Biochemist: The target is a bacterial bifunctional deaminase-reductase C-terminal domain-containing protein.

Target sequence: MRKLILGLAITLDGYIEGPNGEFDWCFTDQDYGLNEFFTGIDAIFIGRKSYEVAQQYAENHPDEVIPGMPALTEYVFSKTLRSVKSGAVLLSEDVMDEARRIKEQPGKDIWLFGGATLTEAMMKEGLVDELWLSVHPILLGGGRPLFGLSDERIPLTLLKTKSYSTGLVSLHYKVNKKED

Starting minibinder sequence: MTDEEKKEFWERMDGMPLEVQEKLFMVAMFGPMAYGKLNMDDYTDDERELIEMAMAYHRDILDDPDSDLNQ

The two are predicted to dock like this:
């Protein structure tokens, strides 16, 4: 079974961006495990806006691969797109069943890129298998939370942790299934 | 970001060296993960302005109602 992995930067108090969209709290001094993360994936789940940015760039850069990344199969979640480029897959109906089917296929793991809207939906459906969080040593005090309000507690199992001299801590968690 | 601001971003990106164009794309797509790989001392003030626009573009990507699967 392929794992759907959410990988992102977060503040200690759970925000992914500041109240005015600030990302100035993110450390810029080193890789923090990103290259290792890319060795384990061969697919990406993206929304329409992410897909459109990729396509706009590709228009002037034909056949370019994303530097430092493996080739990724793009699964595009959109209610409004009618088609996607050759080699990508459009998912517009029965998308949670289609996501489960994709996870049952052979392959490496799948990067849940999001955005935040797609990420929230996948979390609510229990489809996210692992969290790969780069926890920054800051209390932001406000902004966009990674996890919204929920009536349900979701237990986690620690898989791996790595601390850095900057105070950043990388946390890898398994997301335990709701019915356990 | 408005549609006009997105158009300006792409037009200004086209005028940059190809290496800078790649970095701007990576920041727009991947946000903090790509931003964190940049040494800002390597960029001009104009390039830094575009990097900030790329971060704003990334924020727009994060809020994508078309990908809301709660229906």
């Amino acid at each position: 079974m392929r794992k759907l992995i959410l990988g992102l930067a977060i503040t200690l108090d759970g925000y992914i961006e500041g109240p005015n969209g600030e990302f100035d709290w993110c450390f810029t001094d080193q890789d923090y495990g990103l290259n290792e993360f890319f060795t384990g994936i061969d697919a990406i789940f993206i929304g329409r806006k992410s897909y459109e940015v990729a396509q706009q760039y590709a228009e002037n850069h034909p056949d370019e691969v994303i530097p430092g990344m493996p080739a990724l199969t793009e699964y595009v979640f959109s209610k409004t797109l009618r088609s996607v480029k050759s080699g990508a897959v459009l998912l517009s109906e029965d998308v949670m069943d289609e996501a489960r089917r994709i996870k049952e296929q052979p392959g490496k793991d799948i990067w849940l890129f999001g955005g935040a809207t797609l990420t929230e939906a996948m979390m609510k459906e229990g489809l996210v298998d692992e969290l790969w969080l780069s926890v920054h040593p800051i209390l932001l005090g406000g902004g966009r939370p990674l996890f919204g309000l929920s009536d349900e507690r979701i237990p986690l199992t620690l898989l791996k942790t790595k601390s850095y001299s900057t105070g950043l801590v990388s946390l890898h968690y398994k997301v335990n299934k709701k019915e356990d | 970001m408005t549609d006009e601001e997105k158009k300006e971003f792409w037009e200004r990106m086209d005028g940059m060296p190809l290496e800078v164009q790649e970095k701007l794309f990576m920041v727009a797509m991947f946000g903090p993960m790509a931003y964190g790989k940049l040494n800002m001392d390597d960029y001009t003030d104009d390039e830094r302005e575009l990097i900030e626009m790329a971060m704003a573009y990334h924020r727009d990507i994060l809020d994508d109602p078309d990908s809301d699967l709660n229906q």

Structural biologist: Every structure here, and every gain, loss or lack of change, is computed rather than measured.

Biochemist: What does F30W, in the binder's second helix, do in the first round?

Structural biologist: It is expected to hurt. Phe30 rests against the target's Met69, Trp111 and Phe113. Tryptophan keeps those partners and adds Ile44, but binder Met29 loses target Phe113. The larger ring may disturb neighboring packing, and phenylalanine stays.

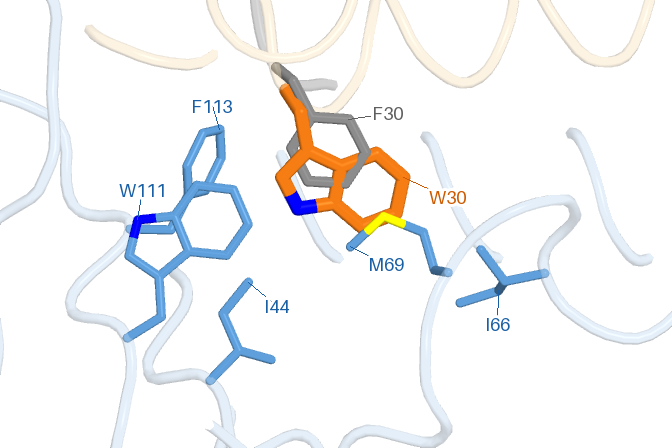
F30W beside target Ile44, Met69, Trp111 and Phe113, with the old side chain gray, the new one orange and target residues blue. Each close-up shows one of several predicted models, with close polar atoms joined by dashes; the discussion ignores those that don't recur across predictions.

Biochemist: What about W10S, in the first helix?

Structural biologist: Predicted affinity decreases sharply. Trp10 covers target Val53, Gln56 and Tyr57, a surface serine is probably too small to bury. The variant cannot be placed reliably, so its contacts are unknown. Tryptophan stays.

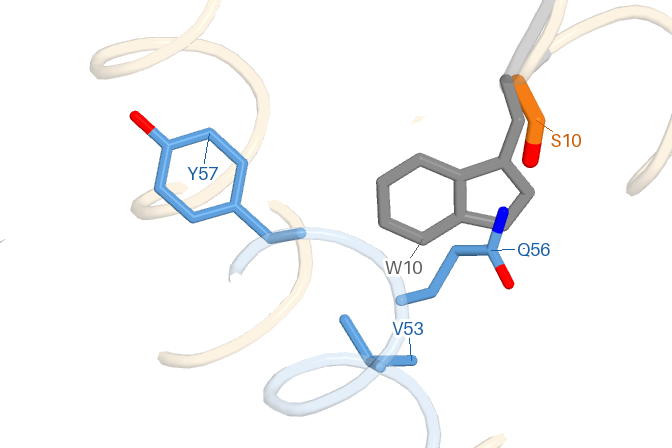
W10S, laid onto the earlier design's pose, with target Val53, Gln56 and Tyr57.

Biochemist: And D64R, in the loop after the third helix?

Structural biologist: That is predicted to be strongly deleterious and is dropped. Asp64 hydrogen-bonds to the backbone of target Arg48 and Lys49, and through its own backbone to target Thr117. Arginine loses these bonds and only grazes Lys49. A short carboxylate can accept hydrogen bonds from backbone amides, a role arginine presumably cannot fill.

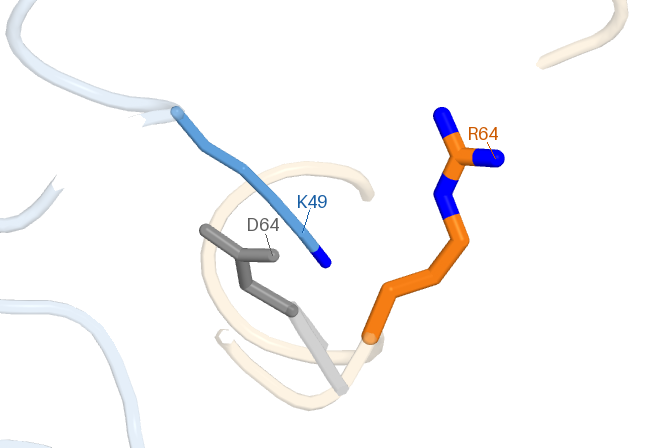
D64R near target Lys49, with the old binder laid onto the new pose.

Biochemist: How does M29I fare in the second helix?

Structural biologist: It is inferior by the score, so methionine remains. Met29 touches target Ser50, Val53, Ala54 and Phe113, whereas isoleucine misses Ala54. A shorter, branched side chain may follow this surface less well than flexible methionine.

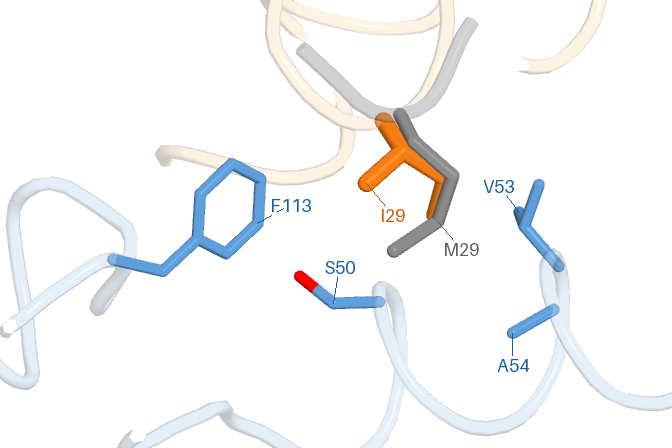
M29I with target Ser50, Val53, Ala54 and Phe113.

Biochemist: What happens with D14E, in the first helix?

Structural biologist: It is predicted to be neutral. Both acids hydrogen-bond to target Asn60, so the extra methylene seems to offer nothing new. The starting sequence is still the working design.

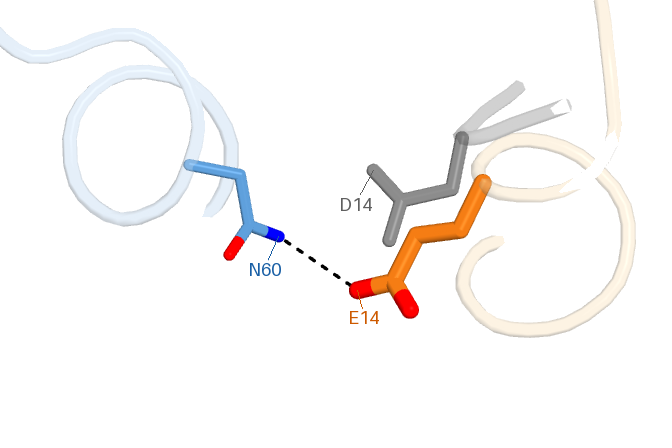
D14E beside target Asn60.

Biochemist: And E22R, in the second helix?

Structural biologist: Predicted affinity increases. Glu22 sits near target Glu64, putting negative charges close together. Arginine makes a salt bridge with that glutamate and lies against it and target Pro67. Turning repulsion into attraction is the likely reason, though packing also shifts elsewhere. E22R enters the working design.

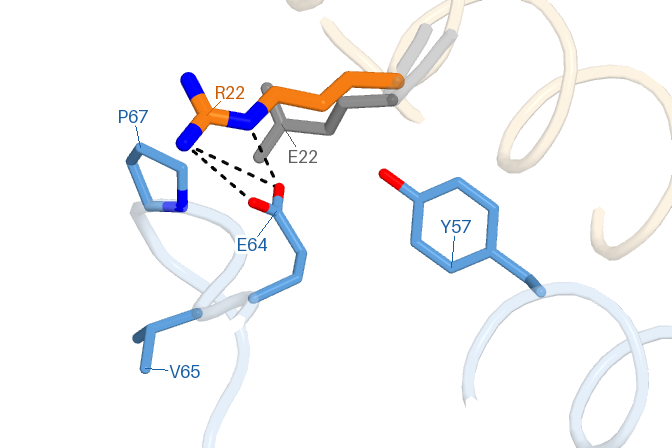
E22R with target Tyr57, Glu64, Val65 and Pro67.

Biochemist: On that background, what does F30L do?

Structural biologist: It is predicted to be deleterious. Binder Phe30 now reaches target Ile44, Met69, Trp111 and Phe113, while leucine retains only the aromatic partners. It is hydrophobic but apparently too small to fill this patch, so phenylalanine is kept.

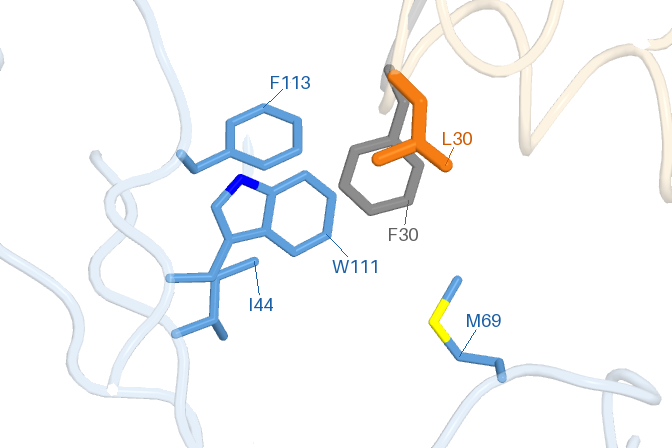
F30L with target Ile44, Met69, Trp111 and Phe113.

Biochemist: What does M29I give with binder Arg22 present?

Structural biologist: Again it is expected to hurt and is set aside. Here methionine contacts target Ser50, Val53 and Ala54. Isoleucine keeps Val53 and picks up Phe113, but gives up Ser50 and Ala54. Losing Ala54 on both backgrounds suggests that reach along this target helix matters.

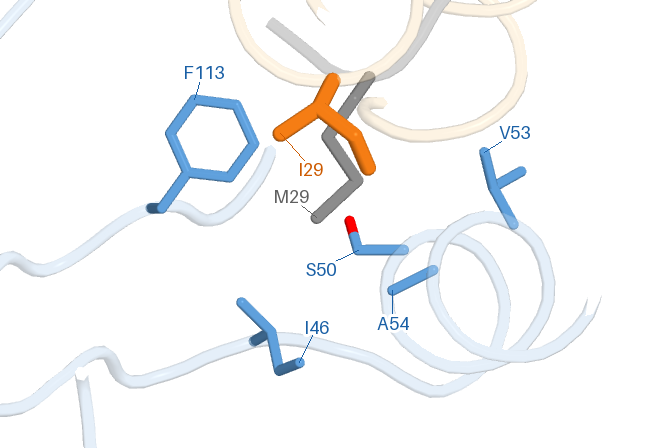
M29I with target Ile46, Ser50, Val53, Ala54 and Phe113.

Biochemist: How about L18D, early in the second helix?

Structural biologist: Predicted affinity is essentially unchanged. Leu18 only brushes target Tyr57, His61 and Glu64, and aspartate finds no lasting partner. There is probably little packing to lose, and the working design keeps leucine.

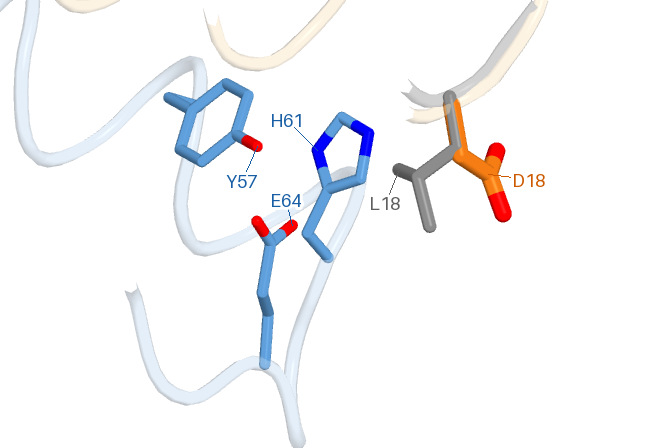
L18D near target Tyr57, His61 and Glu64.

Biochemist: What comes of the substitution F30R?

Structural biologist: Predicted affinity decreases, and Phe30 stays. Its packing against target Ile44, Met69, Trp111 and Phe113 gives way to glancing contact with Leu34, Phe38 and Trp111. Binder Phe25 and Met26 also lose target Ile66. A charged group seems poorly suited to this nonpolar patch.

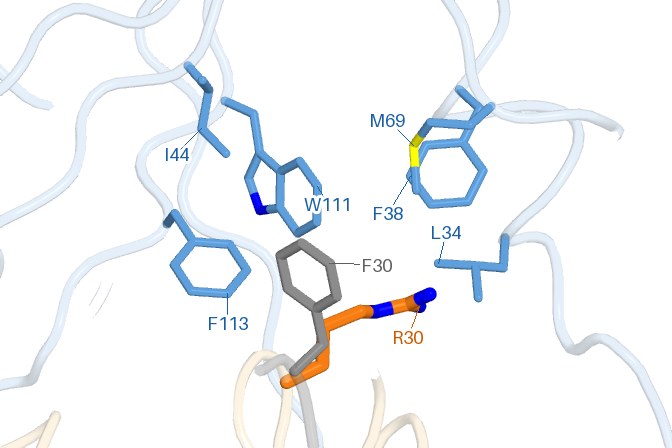
F30R with target Leu34, Phe38, Ile44, Met69, Trp111 and Phe113.

Biochemist: And L62I, at the end of the third helix?

Structural biologist: The two are about level by the score. Both isomers sit against target Phe23 and Gly115, suggesting that this spot tolerates either branching pattern. Leucine is retained.

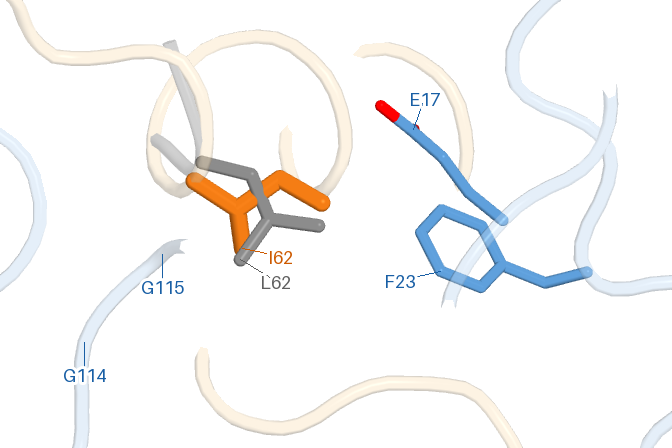
L62I with target Glu17, Phe23, Gly114 and Gly115.

Biochemist: What does D68N do in the binder's terminal loop?

Structural biologist: It is expected to help and joins the working design. Asparagine preserves the backbone hydrogen bond to target Lys79 and adds packing against target Thr117. A neutral amide may settle there more easily than a carboxylate, which is costlier to strip of water.

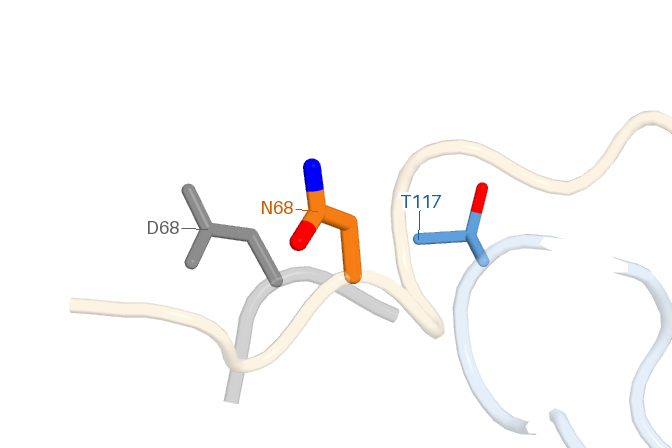
D68N beside target Thr117.

Biochemist: How does the round with I61D, in the third helix, turn out?

Structural biologist: Predicted affinity decreases steeply, so isoleucine stays. Ile61 lies against target Lys49, Ser50 and Val53. Aspartate gains hydrogen bonds to Ser50 and the backbone of Lys49 and Ser50, but both it and binder Met29 lose Val53. The new bonds probably cannot repay the lost packing and the cost of burying a charge.

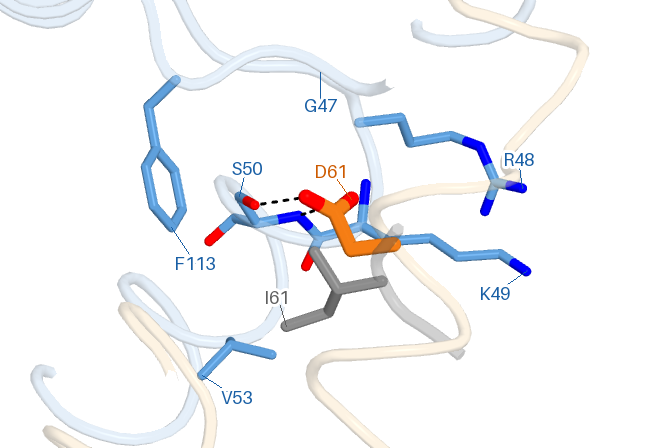
I61D with target Arg48, Lys49, Ser50 and Val53.

Biochemist: What about D14K, back in the first helix?

Structural biologist: It is predicted to be neutral and is not adopted. Asp14 has no stable target partner in the working design, and lysine merely skims target Asn60. With either charge tolerated, this position looks peripheral.

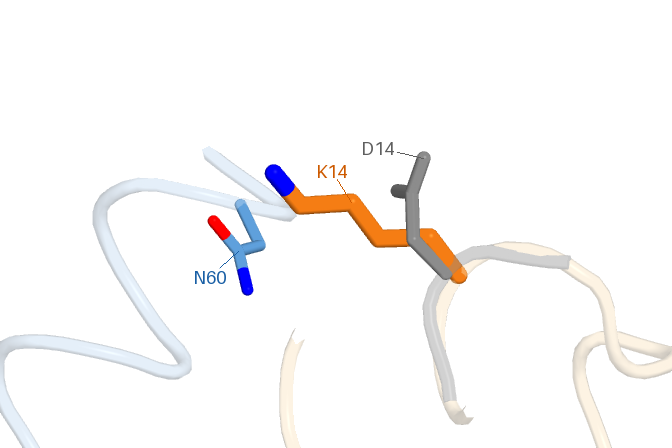
D14K beside target Asn60.

Biochemist: And R22I, in the second helix?

Structural biologist: It is inferior by the score. Arg22 offers a salt bridge to target Glu64, packing against Glu64 and Pro67, and a hydrogen bond to the Val65 backbone. Isoleucine trades these for contact with target Ile66, which apparently cannot replace the polar interactions. Arginine stays.

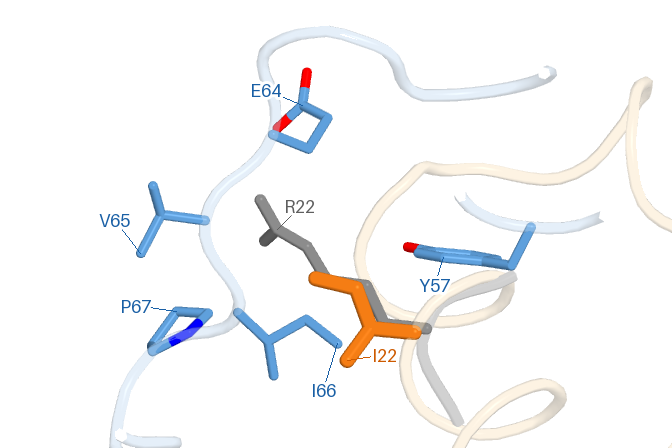
R22I with target Glu64, Val65, Ile66 and Pro67.

Biochemist: What is the effect of S67I, in the terminal loop?

Structural biologist: It is predicted to be beneficial and is kept. Ser67 hardly reaches target Gly47, Phe77, Thr117 and Leu118, whereas isoleucine nestles against Thr117 and Leu118, plausibly burying more nonpolar surface. Its neighbors may contribute too: binder Asp66 gains a backbone hydrogen bond with target Lys79, and binder Asn68 shifts its packing from Thr117 to Lys79.

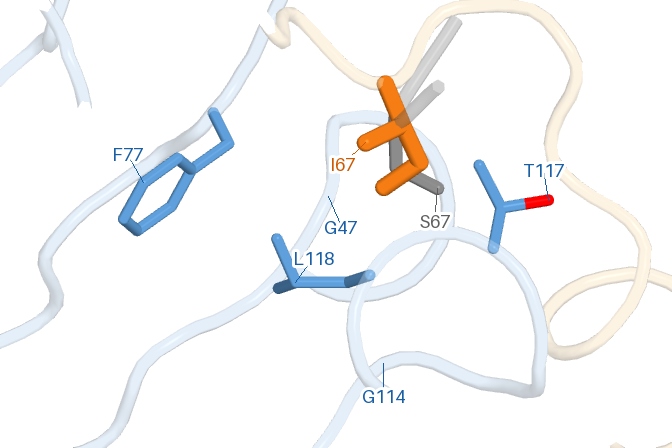
S67I with target Gly47, Phe77, Thr117 and Leu118.

Biochemist: Which design comes out best overall?

Structural biologist: The one carrying E22R, D68N and S67I. It is far superior to the start by the score, and its interface is predicted with confidence.

Final sequence: MTDEEKKEFWERMDGMPLEVQRKLFMVAMFGPMAYGKLNMDDYTDDERELIEMAMAYHRDILDDPDINLNQ

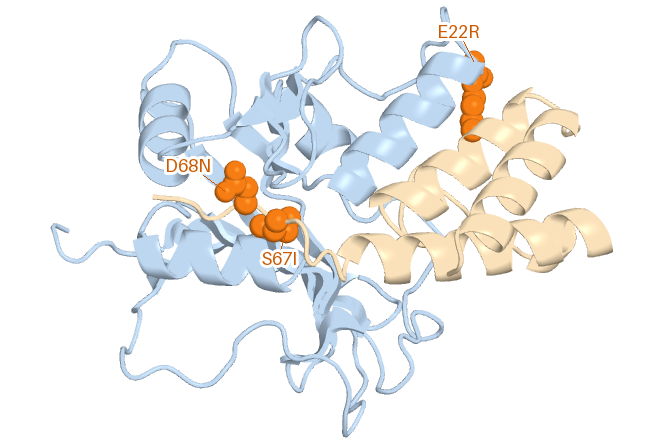
The whole final complex, with the target pale blue, the binder pale orange and the side chains changed by E22R, D68N and S67I as orange spheres.

Biochemist: So what does this target want from a binder?

Structural biologist: The predictions favor well-fitted hydrophobic side chains. Binder Trp10, Met29 and Ile61 cover the target helix around Val53, Phe30 fills the patch by target Trp111 and Phe113, and Ile67 meets target Thr117 and Leu118. Among the binder's polar positions, they favor arginine at 22 opposite target Glu64, aspartate at 64 against the backbone of target Arg48 and Lys49, and asparagine over aspartate at 68.

Binder positions 14, 18 and 62 tolerate the substitutions tried. The predictions argue against tryptophan, leucine or arginine at 30 and isoleucine at 22 or 29, and most strongly against shrinking Trp10 to serine, placing an acid at 61 or reversing the charge at 64.